# Substitutions in a helical minibinder against avian interleukin-1 receptor antagonist

Target, interleukin-1 receptor antagonist protein from Neognathae: MEAESIALCHTPTPQTTVFQYRIWDVNQKSLYLRNDQLVAGHLQGTNAALEEKVFWVPNRAFELARLPVILGIQNGTRCLASPPASQPTLQLQDADIRELPRAGTASAAFTFYRSYKDGLWRFESAANPGWFLCTSARGHQPLGLSQHPDDTHLLDFYFQLC

Starting minibinder, 66 residues: MSNAEKIKLLKDDLEYQLEALRVVKKMIKRAKGKDKKAYKRYKKYKKNIEGSIAFTLRLIKKYASQ

Modelled complex:
């Protein structure tokens, strides 16, 4: 009896692995969805269940030395995007995080360069150089993009693998 | 996720970071003495990658010791 066929017939092709993290800003605000926008705020008690985990994959279509990634929520089915603009905004777009690298440079709006300093991470928009993912210093405000850290714009994030 | 699973994911990220480090070292060598602006830029990228690698290694060690 040829046992090879049994294992091959019912074994699906492995899925692409996506990294999953908890994320906080430096004021320990978590991310959650409100009115179809990512918002940063403190989640208390049972509201902790609203926390969105962040997923990322490398995007090898972009300069590897800059550690390019695509960021998503909901198991990578919705991805963070910053289309090119003089005043760029952060969007959530329906897209499969696993497929976007295959689009090559057409995935620029979905690409961020991750940088590390002293335990903290920043994410610079590849499509909008100099603009970084940020939270507001005020609670329960949408995530955005900013060119500079200041009293109201926090550019640094903690990540915990989960 | 178990510590073993966390370590596996961290090692995957580390391999990506090590590949990035190899690439940037080649870019630095190519730029040295030829393009001061690119050389400084790539040196900054290298420092970023090295910090990321050090952080990842610390996490792997932490989870391996638990």
């Amino acid at each position: 009896m040829e046992a090879e066929s049994i294992a091959l017939c019912h074994t699906p092709t492995p899925q692409t692995t996506v990294f999953q993290y908890r994320i906080w800003d430096v004021n320990q605000k978590s991310l959650y969805l409100r009115n179809d926008q990512l918002v940063a705020g403190h989640l208390q008690g049972t509201n902790a269940a609203l926390e969105e985990k962040v997923f990322w994959v490398p995007n090898r279509a972009f300069e590897l030395a800059r550690l390019p990634v695509i960021l998503g929520i909901q198991n990578g089915t919705r991805c963070l995007a910053s289309p090119p603009a003089s005043q760029p905004t952060l969007q959530l777009q329906d897209a499969d995080i696993r497929e976007l690298p295959r689009a090559g440079t057409a995935s620029a709006a979905f690409t961020f360069y991750r940088s590390y300093k002293d335990g903290l991470w920043r994410f610079e928009s590849a499509a909008n150089p100099g603009w970084f993912l940020c939270t507001s210093a005020r609670g329960h405000q949408p995530l955005g993009l900013s060119q500079h850290p200041d009293d109201t714009h926090l550019l640094d994030f903690y990540f915990q693998l989960c | 996720m178990s510590n073993a699973e966390k370590i596996k994911l961290l090692k995957d990220d580390l391999e990506y970071q090590l590949e990035a480090l190899r690439v940037v070292k080649k870019m630095i060598k190519r730029a040295k003495g030829k393009d001061k602006k690119a050389y400084k830029r790539y040196k900054k990228y290298k420092k970023n990658i090295e910090g990321s690698i050090a952080f990842t290694l610390r996490l792997i060690k932490k989870y391996a010791s638990q």

The target site combined hydrophobic surfaces with scattered charges. Binder helix 1 ran from target L161 and F19 toward P58, L64, A65 and L67, while helix 2 reached target Y116 and W121. Target R60, R66 and R114 offered positively charged partners.

All structures were modelled, and computation, rather than measurement, decided whether a substitution strengthened, weakened or maintained binding. Each mutant was made from and compared with the parent sequence, meaning the best design up to that point. All substitutions were in the binder.

## L10Y/D13W

L10Y/D13W was inferior by the score and was set aside. On helix 1, Y10 lay against target L161 as leucine had. W13 spread over target F19, W56, P58 and R114, but gave up the aspartate's salt bridge to R114. Broader contact thus brought no net benefit, perhaps because one or both rings fitted poorly.

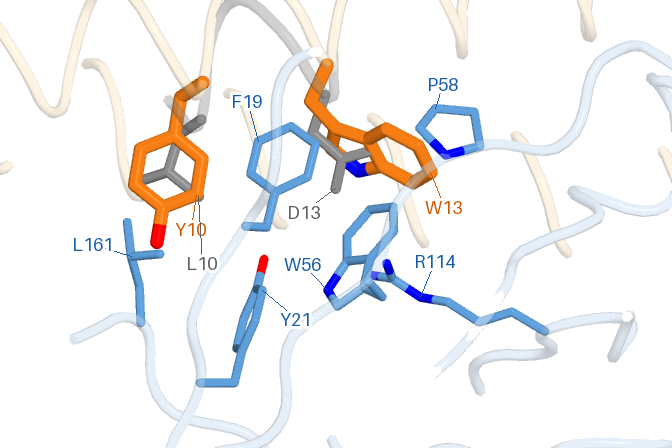
D13W and L10Y near target F19, W56, R114 and L161, with old side chains gray, new ones orange and target residues blue. Here and below, any dashes link polar atoms that lie close in one sampled model; the text counts only contacts that most of the models share.

## F55Y

F55Y was predicted to be advantageous, and this mutant became the parent sequence. Both rings rested against target Y116 and W121 from helix 2. A hydroxyl may suit a partly exposed position while preserving aromatic packing, but the unchanged contacts did not explain the gain.

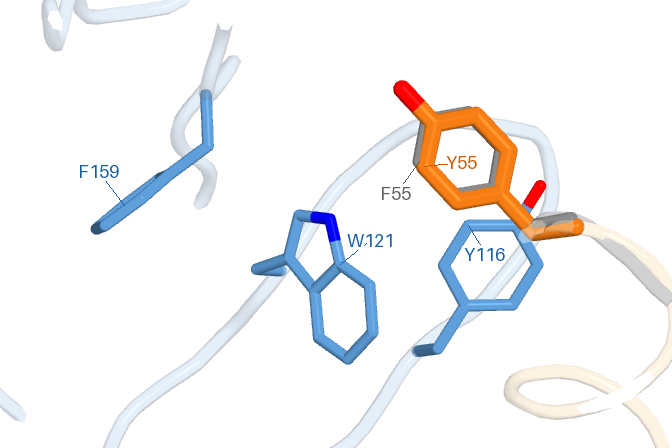
F55Y beside target Y116, W121 and F159.

## D13G/E19A

The D13G/E19A pair was predicted to be damaging. Binder D13 had formed a salt bridge with target R114 and touched F19 and W56, while E19 had paired with target R60 and leaned on L64. Their small replacements only grazed the surface. Losing charge pairing and packing together was a plausible cause, and glycine may also have loosened helix 1.

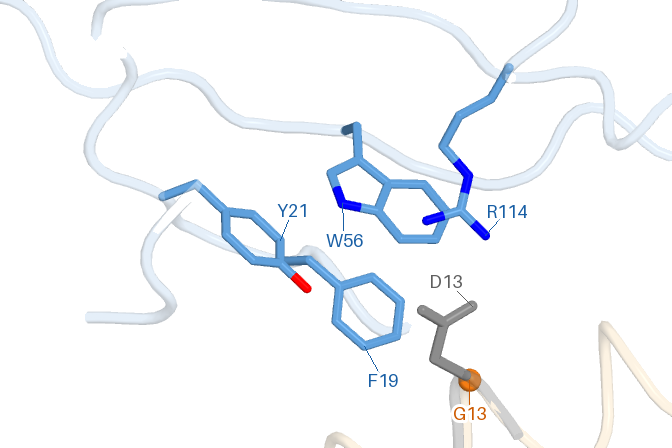
D13G with target F19, Y21, W56 and R114.

## Y16L/A20G

By the score, Y16L/A20G was inferior to the parent sequence. Y16, on helix 1, had covered target P58, R60, L64 and L67 and hydrogen-bonded to the P68 backbone. Leucine retained only P58 and R60. A turn along, G20 lacked the methyl group that had met target L64. Trimming neighbouring side chains may have left this hydrophobic patch too thinly covered.

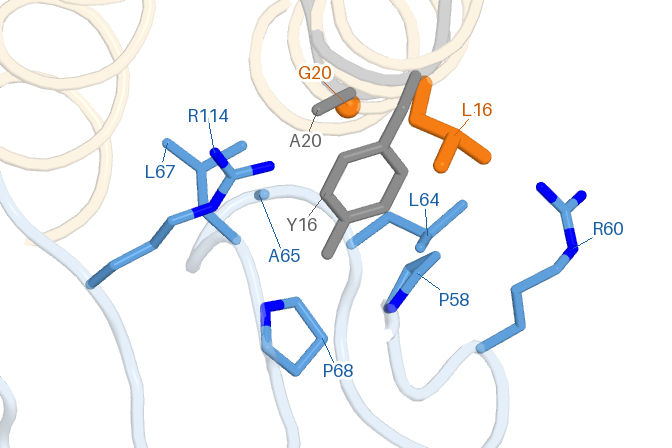
Y16L and A20G facing target P58, R60, L64, A65, L67 and P68.

## Y16L/Y45I

Y16L/Y45I was predicted to be tolerated, leaving the parent sequence in place. L16 again lacked the backbone hydrogen bond and settled against target W56 and P58. On helix 2, I45 touched target R66 as tyrosine had. Binder A20 shifted from target L64 to A65 and L67, and V23 reached target A65, although N48 lost its hold on target R114 and S115. The new packing may have offset the losses.

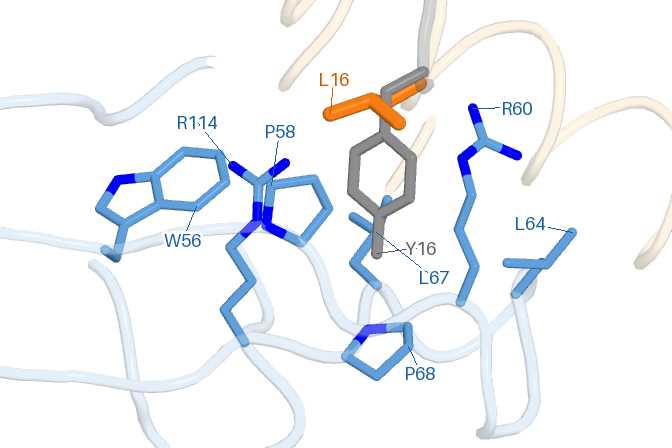
Y16L among target W56, P58, R60, L64 and L67.

## G51Y

G51Y was about equal by the score and was not retained. Glycine on helix 2 had scarcely reached target Y116, whereas tyrosine lay against it. Meanwhile, binder S52 lost contact with target W121, so the ring may simply have traded one contact for another.

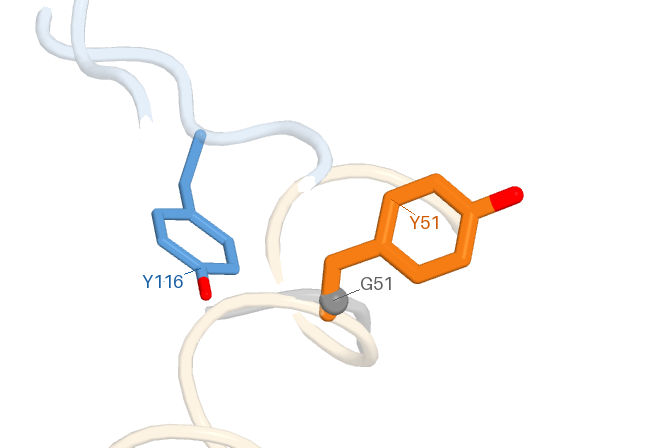
G51Y next to target Y116.

## D13M/Y16V

Together, D13M/Y16V were predicted to be tolerated, and the parent sequence stood. M13 kept the contacts with target F19 and W56 but could not form the R114 salt bridge. V16 touched only target P58, and binder S52 parted from target W121. The contacts did not explain why these losses cost so little. Flexible methionine may suit the aromatic neighbours, and here neither the salt bridge nor the tyrosine was indispensable.

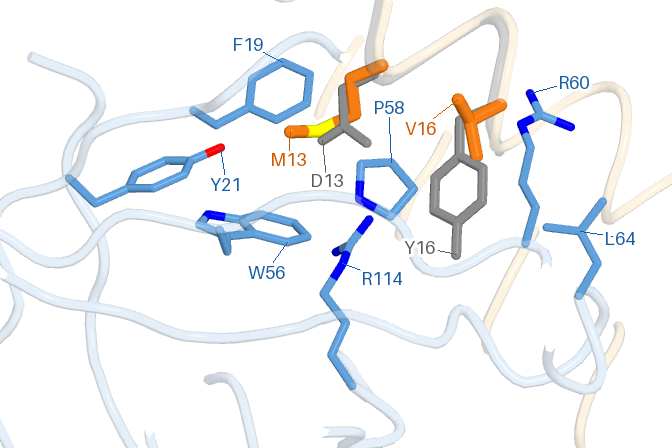
Y16V and D13M with target F19, W56, P58, L64 and R114.

## S52D/Y55R

S52D/Y55R was superior by the score and became the new parent sequence. S52 had touched target W121, whereas D52 formed a salt bridge with target R114 and rested on Y116. R55 kept the contact with target Y116 and exchanged W121 for F159. Smaller shifts brought binder D12 onto target F19 and cost N48 its hydrogen bond to the target R114 backbone.

Aspartate complements the target's positive charge, and arginine's flat, charged tip can interact favorably with aromatic rings. Either could have helped, but this mutant did not separate them.

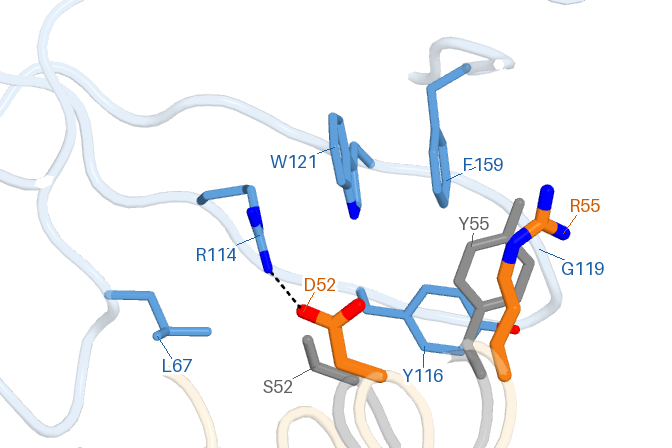
S52D and Y55R near target R114, Y116, W121 and F159.

## L10V/Y45F

The prediction for L10V/Y45F was that it would be damaging. The shorter V10 barely reached target L161, and valine also favors helices less than leucine does. F45 stayed against target R66 but lacked the hydroxyl that had hydrogen-bonded to it. Elsewhere, binder Y42 lost its hydrogen bond to target E63, and binder R41 and R55 approached the like charges of target R66 and R114, respectively. Since Y45I had been tolerated in another pair, the missing hydroxyl alone was an unlikely explanation.

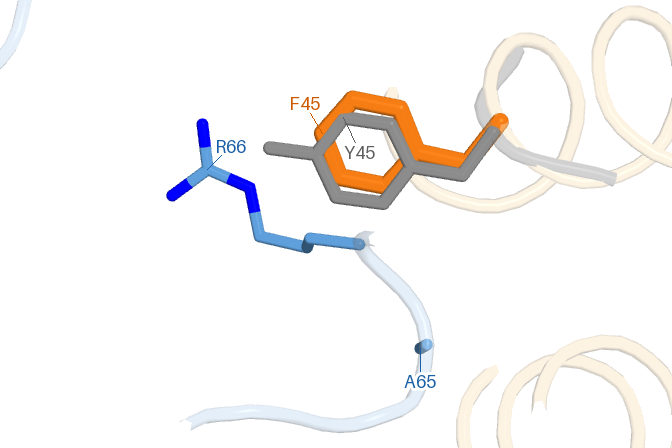
Y45F beside target A65 and R66.

## L9T/D52A

L9T/D52A came out inferior by the score. T9, on helix 1, still touched target F19 and L161, though with a smaller, more polar side chain. A52 lost the salt bridge to target R114 and the Y116 contact, meeting W121 instead. Binder A20 also slid from target A65 and L67 to L64. The missing charge pair was a likely contributor, but threonine may have shared the blame.

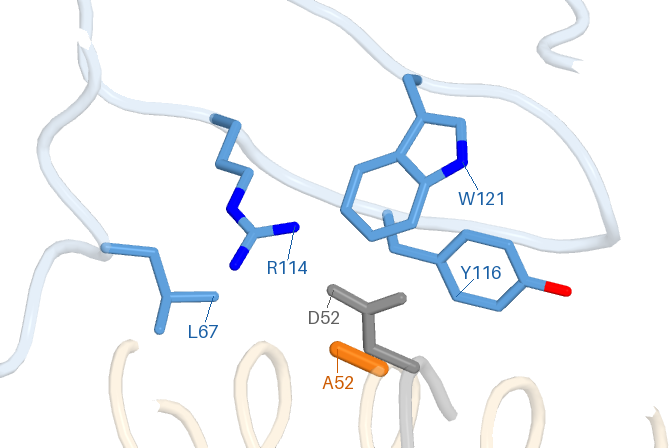
D52A with target L67, R114, Y116 and W121.

## Y42R/R55Y

Y42R/R55Y was predicted to be damaging and was dropped. On helix 2, Y42 had hydrogen-bonded to target E63, but R42 found no stable partner despite its complementary charge. Y55 kept target Y116 and returned from F159 to W121. This was consistent with arginine suiting position 55 alongside D52, although the loss at position 42 could equally have accounted for it.

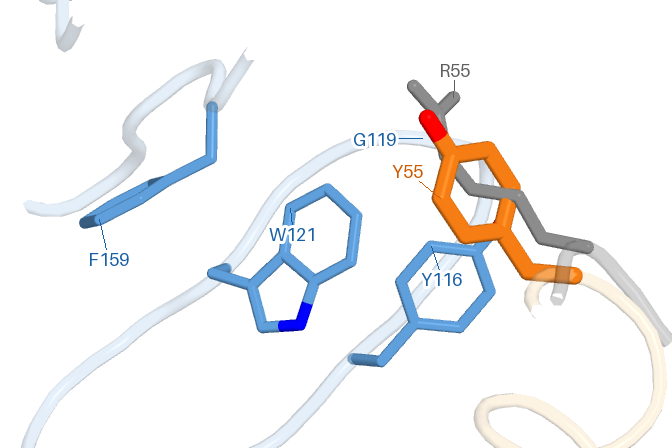
R55Y near target Y116, W121 and F159.

## K6L

The single substitution K6L was predicted to be neutral and was not carried forward. Lysine and leucine both lay against target L161 near the start of helix 1. The hydrocarbon portion of lysine probably already supplied what this contact needed.

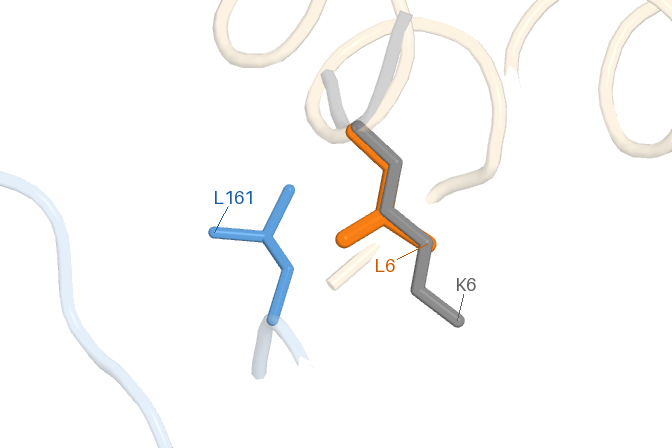
K6L beside target L161.

## A20G/D52A

Compared with the parent sequence, A20G/D52A was inferior by the score. A20 had nestled against target A65 and L67, whereas glycine only brushed L64 and A65. A52 touched target Y116 and W121 but could not pair with R114. Binder I49 moved onto target A65 and L67, while Y42 lost its bond to target E63. A second setback involving D52A pointed toward the salt bridge, though again without isolating it.

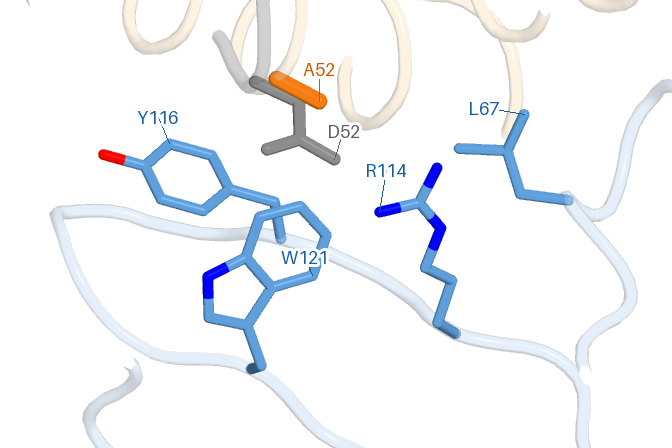
D52A facing target L67, R114, Y116 and W121.

## Q17E

Q17E was predicted to be tolerated, so the parent sequence was kept. Glutamine on helix 1 had hardly touched target L67 and R114. Glutamate formed a salt bridge with R114, and binder D52 gained a hydrogen bond to target W121. With binder D13 and D52 already paired to that arginine, another carboxylate may have had little to add.

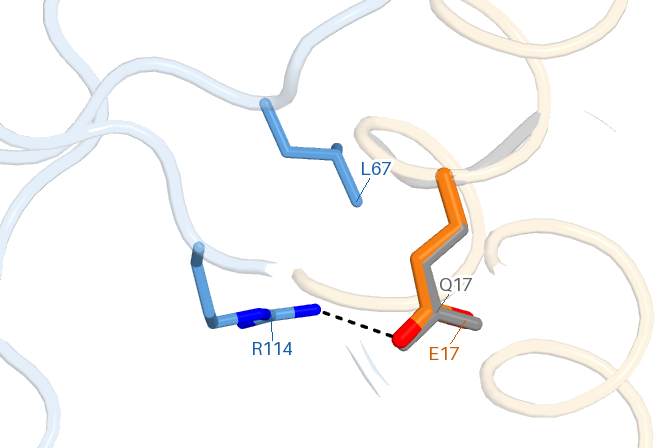
Q17E with target L67 and R114.

## A20R

A20R was far inferior by the score. Alanine's methyl group had sat against target A65 and L67, but the mutant could not be placed reliably on the target, so its contacts were unknown. A long, charged side chain probably could not fit where helix 1 approached this hydrophobic surface so closely.

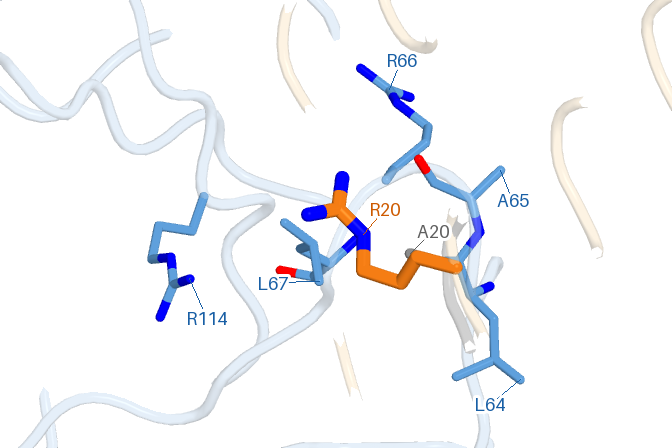
A20R, overlaid on the parent's pose, near target L64, A65, R66 and L67.

## A20G/Y45I

A20G/Y45I was roughly level with the parent sequence by the score and did not replace it. G20 only skimmed target L64, A65 and L67. I45 lost the hydrogen bond and most of the packing with target R66, and binder Y16 left target W56. These losses did not explain the neutral result, which cautioned against blaming glycine alone in the earlier A20G mutants.

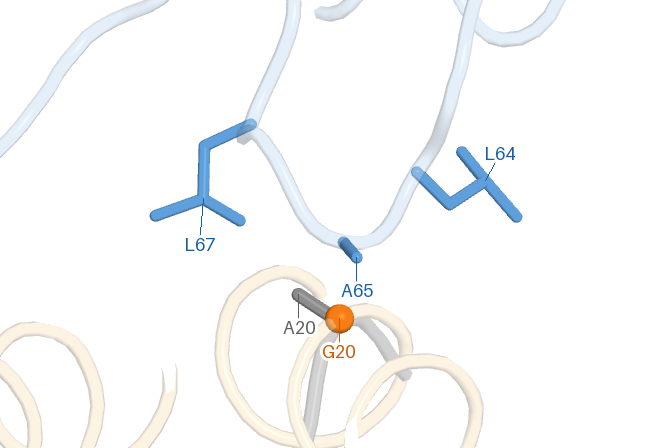
A20G beside target L64, A65 and L67.

## The final design

The best design was the S52D/Y55R mutant: MSNAEKIKLLKDDLEYQLEALRVVKKMIKRAKGKDKKAYKRYKKYKKNIEGDIARTLRLIKKYASQ

It differed from the start by S52D/F55R, with position 55 having passed through tyrosine. It was far superior to the starting design by the score, and its interface was predicted with confidence.

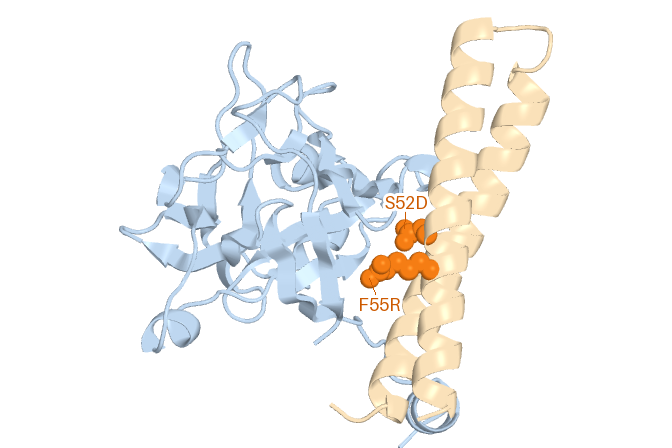
The whole final complex, with the target pale blue, the binder pale orange and the side chains that differ from the start as orange spheres.

## What this target wants from a binder

On helix 2, the predictions favored an acidic residue at position 52, facing target R114, together with arginine at 55, against target Y116 and F159. With serine at 52, tyrosine was preferred to phenylalanine at 55. Binder Y42 and Y45 hydrogen-bonded to target E63 and R66, although pairs containing isoleucine at 45 were tolerated.

On helix 1, the predictions favored a small residue at position 20, where alanine fitted against target A65 and L67. They also supported keeping L9 and L10 at the target's F19 and L161 patch, and E19 near target R60, though that evidence came from double mutants. D13 and Y16 made broad contacts, yet methionine and valine together could stand in for them.

The clearest thing to avoid was a large, charged residue such as arginine at position 20. The predictions also disfavored pairs that removed the acid at 52, shrank 16 and 20 together, stripped both 13 and 19, or put bulky rings at 10 and 13. Extra hydrophobicity at 6, a ring at 51 and another acid at 17 brought no predicted gain.